# Design review: a nanobody against ribosomal protein uS9

Target, bacterial small ribosomal subunit protein uS9: MNTISGRRKEATAVVRLTKGTGVVTVNKKSIDEYFGRDVAKMIVRQPLVLTKNAEAYDVDAKVQGGGSFGQAGAIRLAISKALLEENPELRAELKKAGYLTRDSRVKERKKVGLKKARKSPQFSKR

Starting nanobody (VHH): QVQLVESGGGLVQAGGSLRLSCAASGSDIDNLIHGWYRQAPGKQRELVAAIFNINSIYYADSVKGRFTLSRDNAKNTVYLQMNSLKPEDTAVYYCNVIDDREYWGQGTQVTVSS

Structure prediction before any mutation:
């Protein structure tokens, strides 16, 4: 499988998914050795759990920059993109969960005004 | 720099309810990871509930069905509704928010009497 990148704040990650049993390595360490906090490990696994692929792939991640939670977010984005490459049908699910956006602090999509791309545009602004 | 203020703790009889609040300042908490932890005397701090994004909420098995996490983005506040409280829920409850760094509140005491 191809190497897929993700980025979160100042952290960057590249991941490679291969068919496997759910082994996750980060910078040549197991995820448990690399991340000391449970939430960081949960972040990394979220897209795999959501799509019911937690034991279908092994993940090889390389990450640099930022702090631990930024790094976990970067890996999550990269895994989500890689899952999309494997199965494009996952896009709606991953997008709804917010795993395909670089910045998870983006405001709720329903609150963003509906612009012309979704309906007949024109002078409905203001 | 995110600052967190918990409120809503107190003394309640078993079977009762409390609503904990965690108000954030210094940053918008939309889509940040927000968690509630608790620490009973002599025990390690444990994760009770966490909201990872708009559609991903975790609950510890011991609180599923009784506790509900919710977020009010307009007030920059996260709530933990605690129903059907038991004496074993007695603990100091800590609010937590994760951006690139981890931020903690000072904690609020919840005491459930039998």
């Amino acid at each position: 499988m191809n190497t897929i990148s993700g980025r979160r704040k100042e952290a960057t990650a590249v991941v490679r998914l291969t068919k496997g049993t759910g082994v996750v390595t980060v910078n040549k360490k197991s995820i448990d050795e690399y991340f000391g906090r449970d939430v960081a490990k949960m972040i990394v696994r979220q897209p795999l759990v959501l799509t019911k692929n937690a034991e279908a792939y092994d993940v090889d991640a390389k990450v640099q920059g930022g702090g631990s939670f930024g790094q976990a977010g970067a890996i999550r984005l990269a895994i989500s993109k890689a899952l999309l490459e494997e199965n494009p049908e996952l896009r709606a699910e991953l997008k709804k969960a917010g795993y395909l956006t670089r910045d998870s602090r983006v405001k709720e999509r329903k609150k963003v005004g509906l612009k012309k791309a979704r309906k007949s545009p024109q002078f409905s602004k203001r | 720099q995110v600052q967190l203020v918990e409120s809503g703790g107190g003394l309640v009889q078993a079977g009762g309810s409390l609503r904990l609040s965690c108000a954030a300042s210094g940053s918008d908490i939309d889509n940040l990871i927000h968690g509630w932890y608790r620490q009973a005397p002599g025990k390690q701090r444990e994760l009770v509930a966490a909201i990872f994004n708009i559609n991903s909420i975790y609950y510890a098995d011991s609180v599923k069905g009784r506790f509900t996490l919710s977020r009010d983005n307009a007030k920059n506040t996260v709530y933990l509704q605690m129903n059907s409280l038991k004496p074993e829920d007695t603990a100091v409850y800590y609010c937590n928010v994760i951006d690139d760094r981890e931020y903690w509140g000072q904690g609020t005491q919840v005491t459930v009497s039998s």

The site on the target combined helical residues (V39, M42, I43, Q46, F69, G70, G73, R76 and K95 to A97), the strand residue R8, and loop residues (K9, R37, G98, Y99, T101 and R102). It offered hydrophobic side chains alongside many positively charged ones.

All structures and binding outcomes here were computed, not measured. Numbering runs sequentially along each chain and follows no antibody scheme. Every mutation was made in the nanobody, on the best design so far. That was initially the starting sequence, which could not be placed on the target with confidence.

## Round 1: L32I/I54P/E102D

L32I/I54P/E102D underperformed the start in silico. The mutations moved a side-chain branch in CDR1, constrained the CDR2 backbone with proline and shortened an acid in CDR3. Neither design had a reliable pose, so contacts could not explain the difference, and the mutations were dropped.

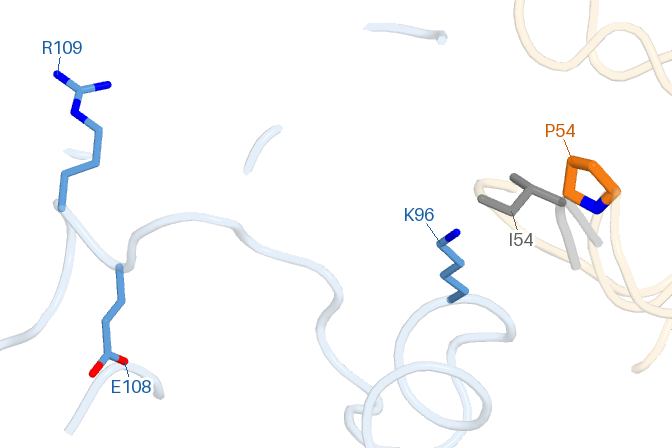
I54P near target K96, E108 and R109, with the old side chain in gray, the new one in orange and target residues in blue. These views use one predicted model apiece and draw its polar contacts as dashes; the text counts only contacts that most of the models share.

## Round 2: F52M/N53H/I54V

F52M/N53H/I54V was predicted to bind worse than the start. Within CDR2, it replaced an aromatic ring with a flexible chain, an amide with an imidazole, and isoleucine with the smaller valine. The pose remained uncertain, and none of the changes was kept.

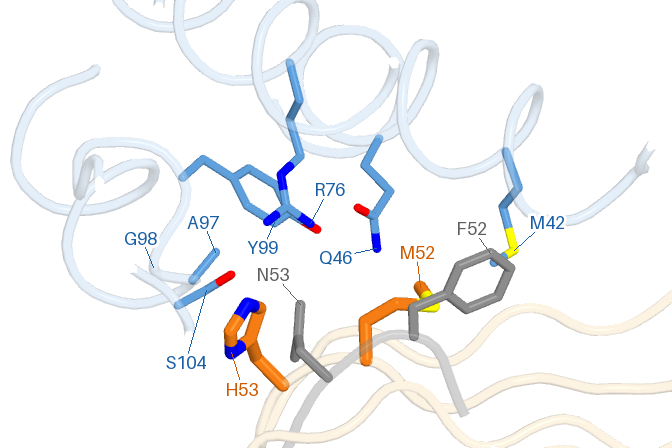
F52M and N53H with target M42, Q46, R76 and Y99.

## Round 3: N31F/N55D/I98F

N31F/N55D/I98F gave a predicted loss against the start. It added phenylalanines to CDR1 and CDR3 and a negative charge to CDR2. Such groups could in principle suit a hydrophobic, basic surface, but no dependable interface appeared and the variant was set aside.

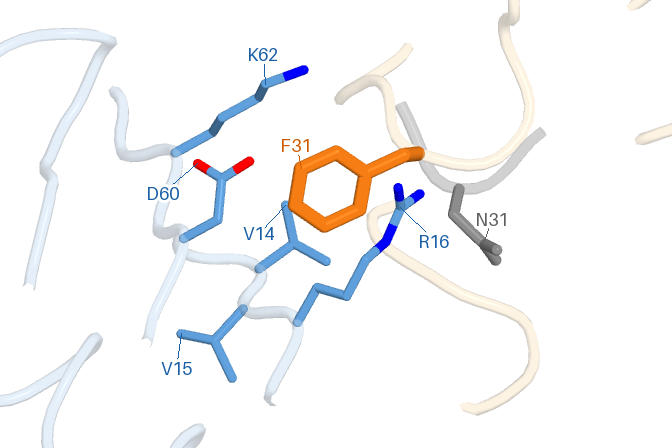
N31F near target V14, V15, R16, D60 and K62, with the two designs superimposed.

## Round 4: F52N

F52N alone underperformed the starting design in silico and was discarded. Without a trustworthy pose, no lost contact could be identified. As a single mutation, however, it suggested that this CDR2 position preferred a hydrophobic ring to a small polar amide.

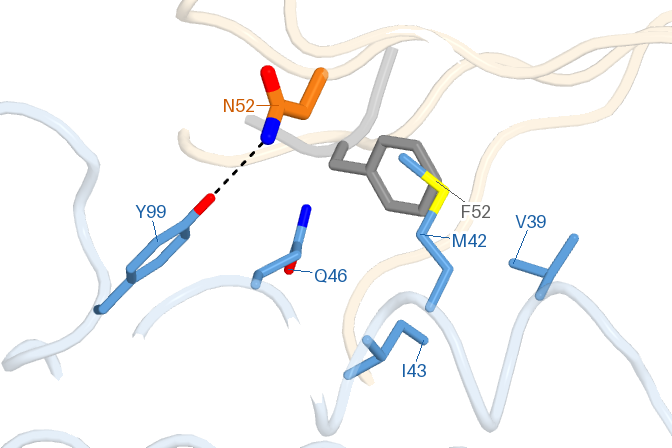
F52N with target V39, M42, I43, Q46 and Y99.

## Round 5: N53V/S56T/I98Y

With N53V/S56T/I98Y, predicted binding was worse than at the start. CDR2 received two β-branched side chains and CDR3 a tyrosine. The placement was again too uncertain to interpret, so the starting sequence remained the best design so far.

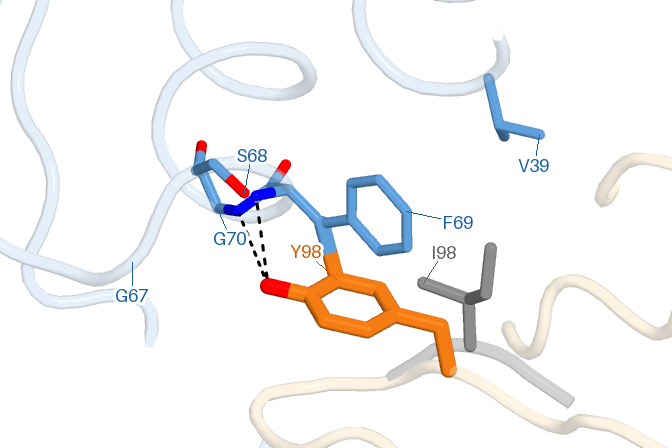
I98Y with target V39, S68, F69 and G70.

## Round 6: N31V/I54Y

N31V/I54Y produced a large predicted gain over the start. The nanobody now adopted a confident pose, with its CDR2 residue Y54 lying against target R76, A97, G98 and Y99. In CDR1, V31 made no consistent contact with the target.

A tyrosine ring can cover the flat surface left by alanine and glycine and rest against an arginine, which made Y54 the likelier contributor. The mutations were not tested separately, though, and V31 might have helped by shaping its loop. Both were carried forward.

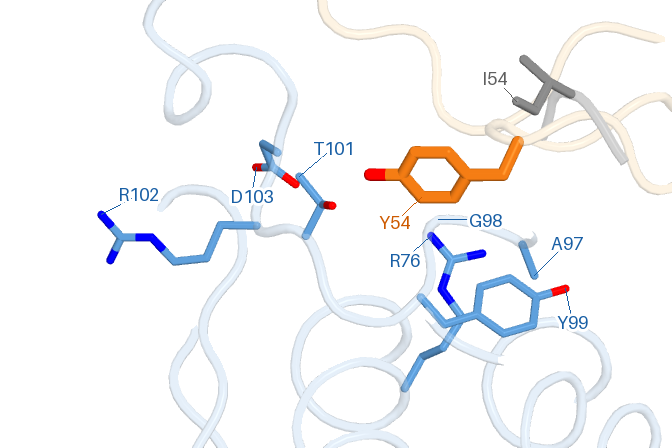
I54Y with target R76, A97, G98 and Y99.

## Round 7: F52W/S56N/D100T

F52W/S56N/D100T was predicted to bind far worse than the round 6 design. Beforehand, the nanobody's F52 had rested on target M42 and I43, and its S56 had hydrogen-bonded to target Q46. In CDR3, D100 had lain against target K9 and hydrogen-bonded to the backbone of target G70.

The rejected variant had no reliable pose. Tryptophan may have been too bulky, asparagine may have misplaced a hydrogen bond, or threonine may have lacked a useful charge near the lysine. The round could not distinguish these causes.

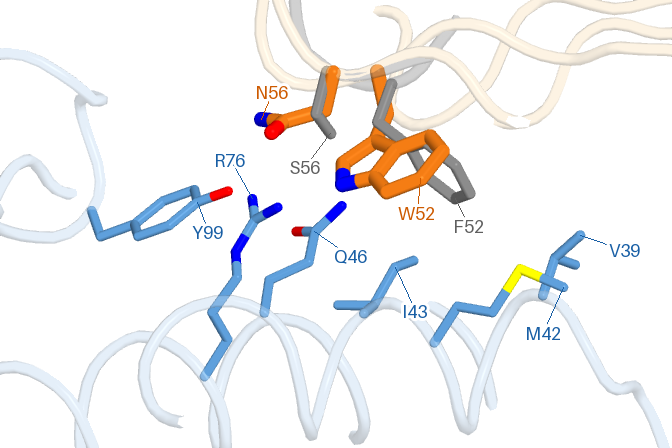
F52W and S56N with target M42, I43 and Q46, with the two designs superimposed.

## Round 8: L32G/Y54Q/E102R

A large predicted loss followed L32G/Y54Q/E102R, leaving round 6 as the best design so far. The nanobody's L32 had nestled against target R8, I43 and F69, its Y54 had covered target R76 and A97 to Y99, and its E102 had formed a salt bridge with target R37.

The variant could no longer be placed confidently. Each change was a plausible cause: glycine removed a hydrophobic side chain, glutamine removed a ring, and arginine brought a positive charge to a position that had faced another arginine.

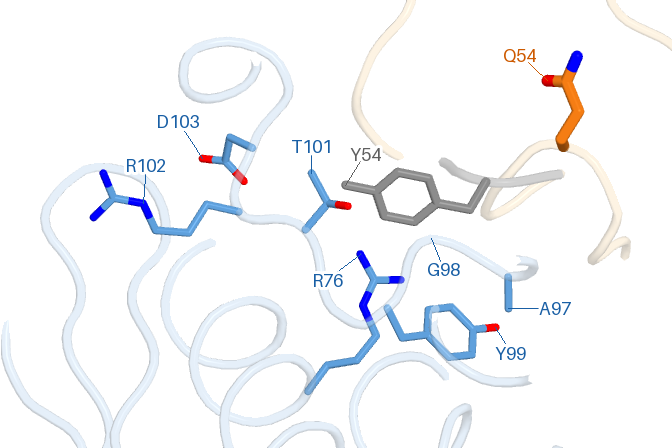
Y54Q with target R76, A97, G98 and Y99, with the two designs superimposed.

## Round 9: I33F

I33F underperformed the round 6 design in silico. In CDR1, I33 had contacted target V39, I43 and F69, whereas F33 retained only V39. New contacts from nanobody F52 to target Q46 and from nanobody I98 to target V39 did not compensate. The rigid ring probably fitted this hydrophobic patch poorly, and it was not kept.

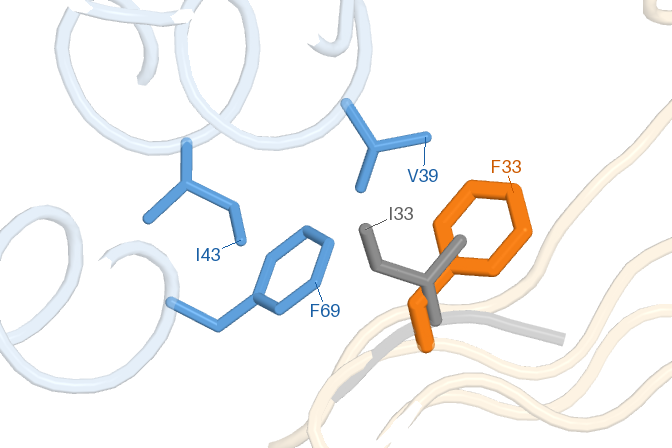
I33F with target V39, I43 and F69.

## Round 10: I33V

I33V outperformed the round 6 design in silico and became the best design so far. Where the nanobody's I33 had reached target V39, I43 and F69, V33 only grazed I43, so direct contacts did not explain the gain. Read alongside I33F, the result suggested that space was tight here and that a smaller side chain let the surrounding residues settle better.

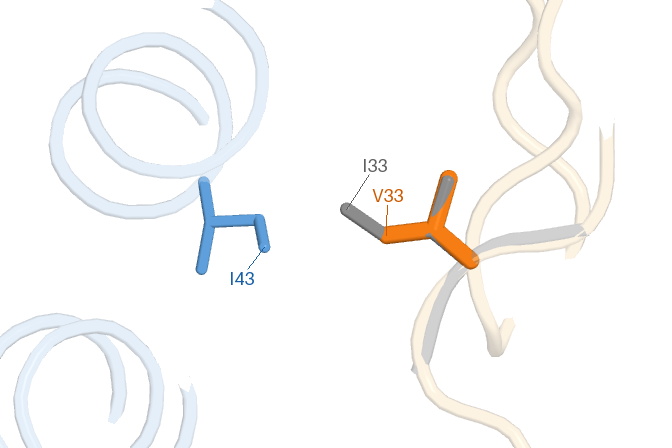
I33V beside target I43, with the two designs superimposed.

## Round 11: N55Y/Y58H/I98V

N55Y/Y58H/I98V was predicted to bind far worse than the round 10 design. In CDR2, N55 had made no stable contact, and Y55 merely brushed target K96, A97 and G98. Nanobody H58 kept the former tyrosine's contact with target M42, and V98 in CDR3 still met target F69.

The pose moved, however, and the nanobody's Y54 lost its hold on target G98 and Y99. That rearrangement may have contributed, but it could not be traced to one mutation. The combination was dropped.

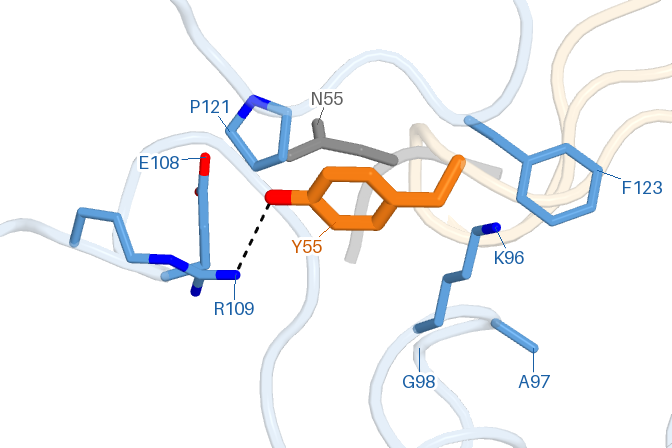
N55Y with target K96, A97 and G98.

## Round 12: L32S/I57E/D99H

L32S/I57E/D99H brought a large predicted loss against round 10 and was discarded. The nanobody's L32 had contacted target R8, I43 and F69, its D99 had made a backbone hydrogen bond to target R8, and its I57 had no steady partner.

No dependable pose survived. As in round 8, replacing L32 with a small residue coincided with loss of the pose, which suggested a need for hydrophobic bulk there. Other mutations accompanied it both times, so this remained an inference.

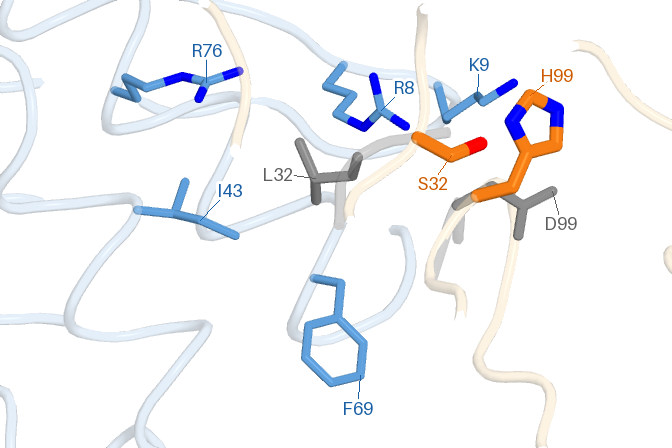
L32S and D99H with target R8, K9, I43 and F69, with the two designs superimposed.

## Round 13: S56P

S56P was predicted to bind worse than the round 10 design. The nanobody's S56 had hydrogen-bonded to target Q46, while P56 made only glancing contact with target Q46 and Y99 in a shifted pose. Proline has no hydroxyl and restricts the backbone, and either property could have accounted for the loss. Serine stayed.

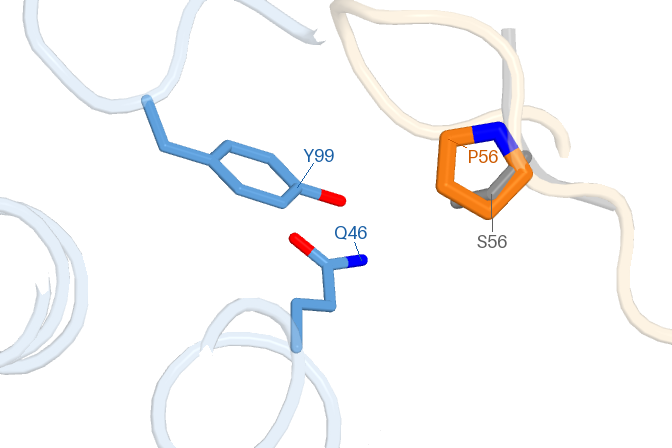
S56P with target Q46 and Y99, with the two designs superimposed.

## Round 14: D30S/Y54R

D30S/Y54R underperformed round 10 in silico and was not retained. In CDR1, D30 had formed salt bridges with target R8 and K9 and a hydrogen bond to target S104. S30 kept hydrogen bonding to target R8, including through the backbone, and touched target R105, but could not pair charges.

The nanobody's Y54 had lain against target R76, A97 to Y99 and S104 and hydrogen-bonded to the backbone of target T101. R54 only skimmed target A97. As the pose shifted, nanobody D99 lost its bond to target R8, although V33 gained contact with target V39, and N53 and N55 bonded to the target backbone at G98 and K96, respectively. Removing an acid and adding a base probably suited this positive surface poorly, as did losing the ring.

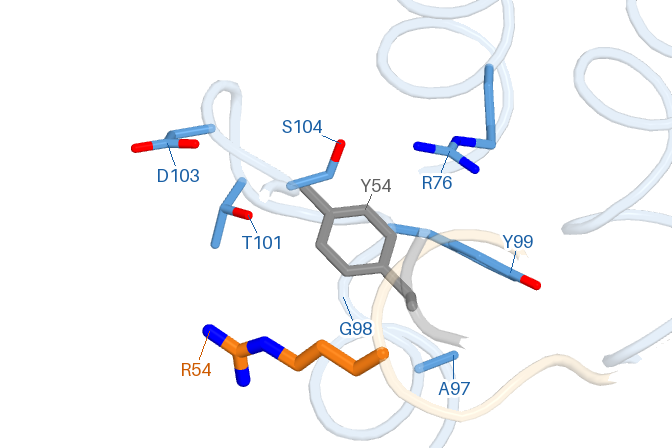
Y54R with target R76, A97, G98, Y99, T101 and S104.

## Round 15: N53G/N55Y/Y58H

N53G/N55Y/Y58H gave a predicted gain over round 10, and all three mutations were carried forward. The nanobody's N53 had hydrogen-bonded to target R76, whereas G53 only lightly touched target R76, A97 and Y99. Nanobody Y55 now lay against target K96, where N55 had lacked a partner, and H58 preserved the contact with target M42.

In the shifted pose, nanobody L32 reached target G73, and V33 settled onto target V39 and I43. The gain came despite losing the contact from nanobody Y54 to target Y99 and the backbone bond from nanobody D99 to target R8.

N55Y/Y58H had also appeared in round 11, with the opposite outcome. Glycine may have given CDR2 the room or flexibility to accommodate that pair, I98V may have been costly in the earlier round, or both.

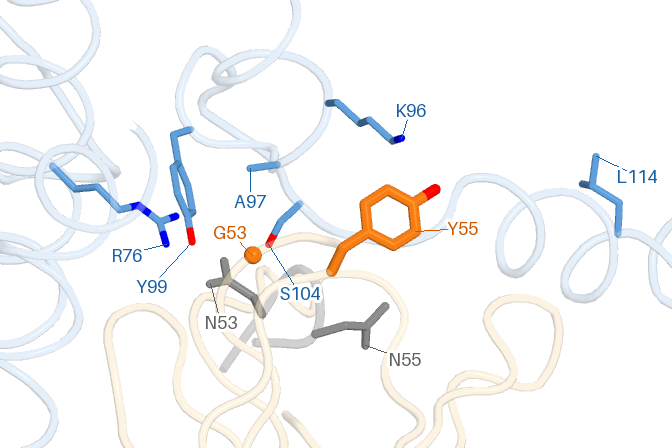
N53G and N55Y with target R76, K96, A97 and Y99.

## Round 16: D28S/F52L/G53A

D28S/F52L/G53A was predicted to bind far worse than the round 15 design and was dropped. Position 28 in CDR1 had no steady contact before or after. The nanobody's F52 had spanned target V39, M42, I43 and Q46, but L52 reached only Q46, and A53 just grazed target R76.

The pose moved, separating nanobody L32 from target G73 and V33 from target I43, and breaking the backbone hydrogen bond between nanobody Y54 and target A97. Losing the ring's hydrophobic coverage was a likely cause, though alanine might also have constrained the loop.

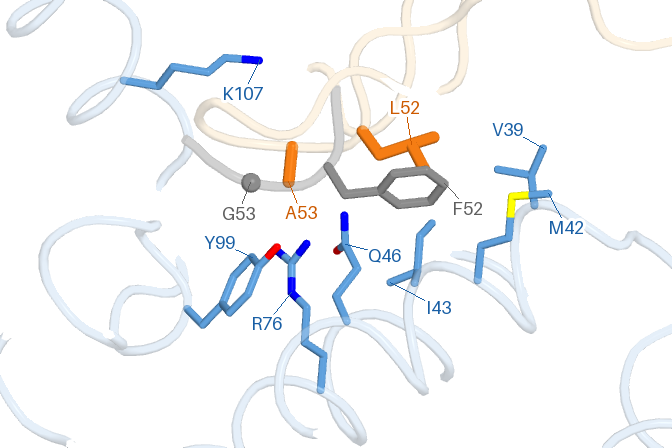
F52L and G53A with target V39, M42, I43, Q46 and R76.

## The resulting design

The best design overall came from round 15 and carried N31V/I33V/N53G/I54Y/N55Y/Y58H. It far outperformed the start in silico and had a confidently predicted interface.

Final nanobody: QVQLVESGGGLVQAGGSLRLSCAASGSDIDVLVHGWYRQAPGKQRELVAAIFGYYSIHYADSVKGRFTLSRDNAKNTVYLQMNSLKPEDTAVYYCNVIDDREYWGQGTQVTVSS

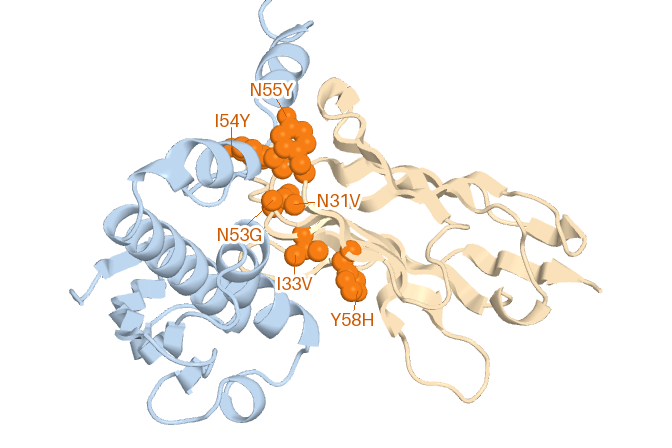
The whole final complex, with the target in pale blue, the nanobody in pale orange and side chains that differ from the start as orange spheres.

## What this target wants from a binder

The predictions favored well-fitted hydrophobic coverage of target V39, M42, I43 and F69. The nanobody supplied it through L32, V33, F52 and I98, with H58 and framework L47 also meeting target M42. At position 33, valine was preferred to isoleucine, and isoleucine to phenylalanine. Every variant that replaced F52 or L32 fared worse, although only F52N was tested alone.

Along target K96 to Y99, the predictions favored aromatic CDR2 side chains beside small ones. Nanobody Y54 covered target A97 and G98 and made a backbone hydrogen bond with A97, Y55 lay against target K96, and S56 hydrogen-bonded to target Y99. Y55 and H58 were part of a gain only alongside G53 and I98, so those residues are best kept together.

The favored design also met the target's basic residues with acids. Nanobody D30 paired with target R8, D100 lay against target K9, and E102 paired with target R37, which also hydrogen-bonded to framework Y37.

The predictions argued most directly against a ring at nanobody position 33, asparagine at 52 and proline at 56. Combined mutations also cautioned against shrinking L32, replacing Y54, removing the interface acids or adding positive charge opposite the target's arginines.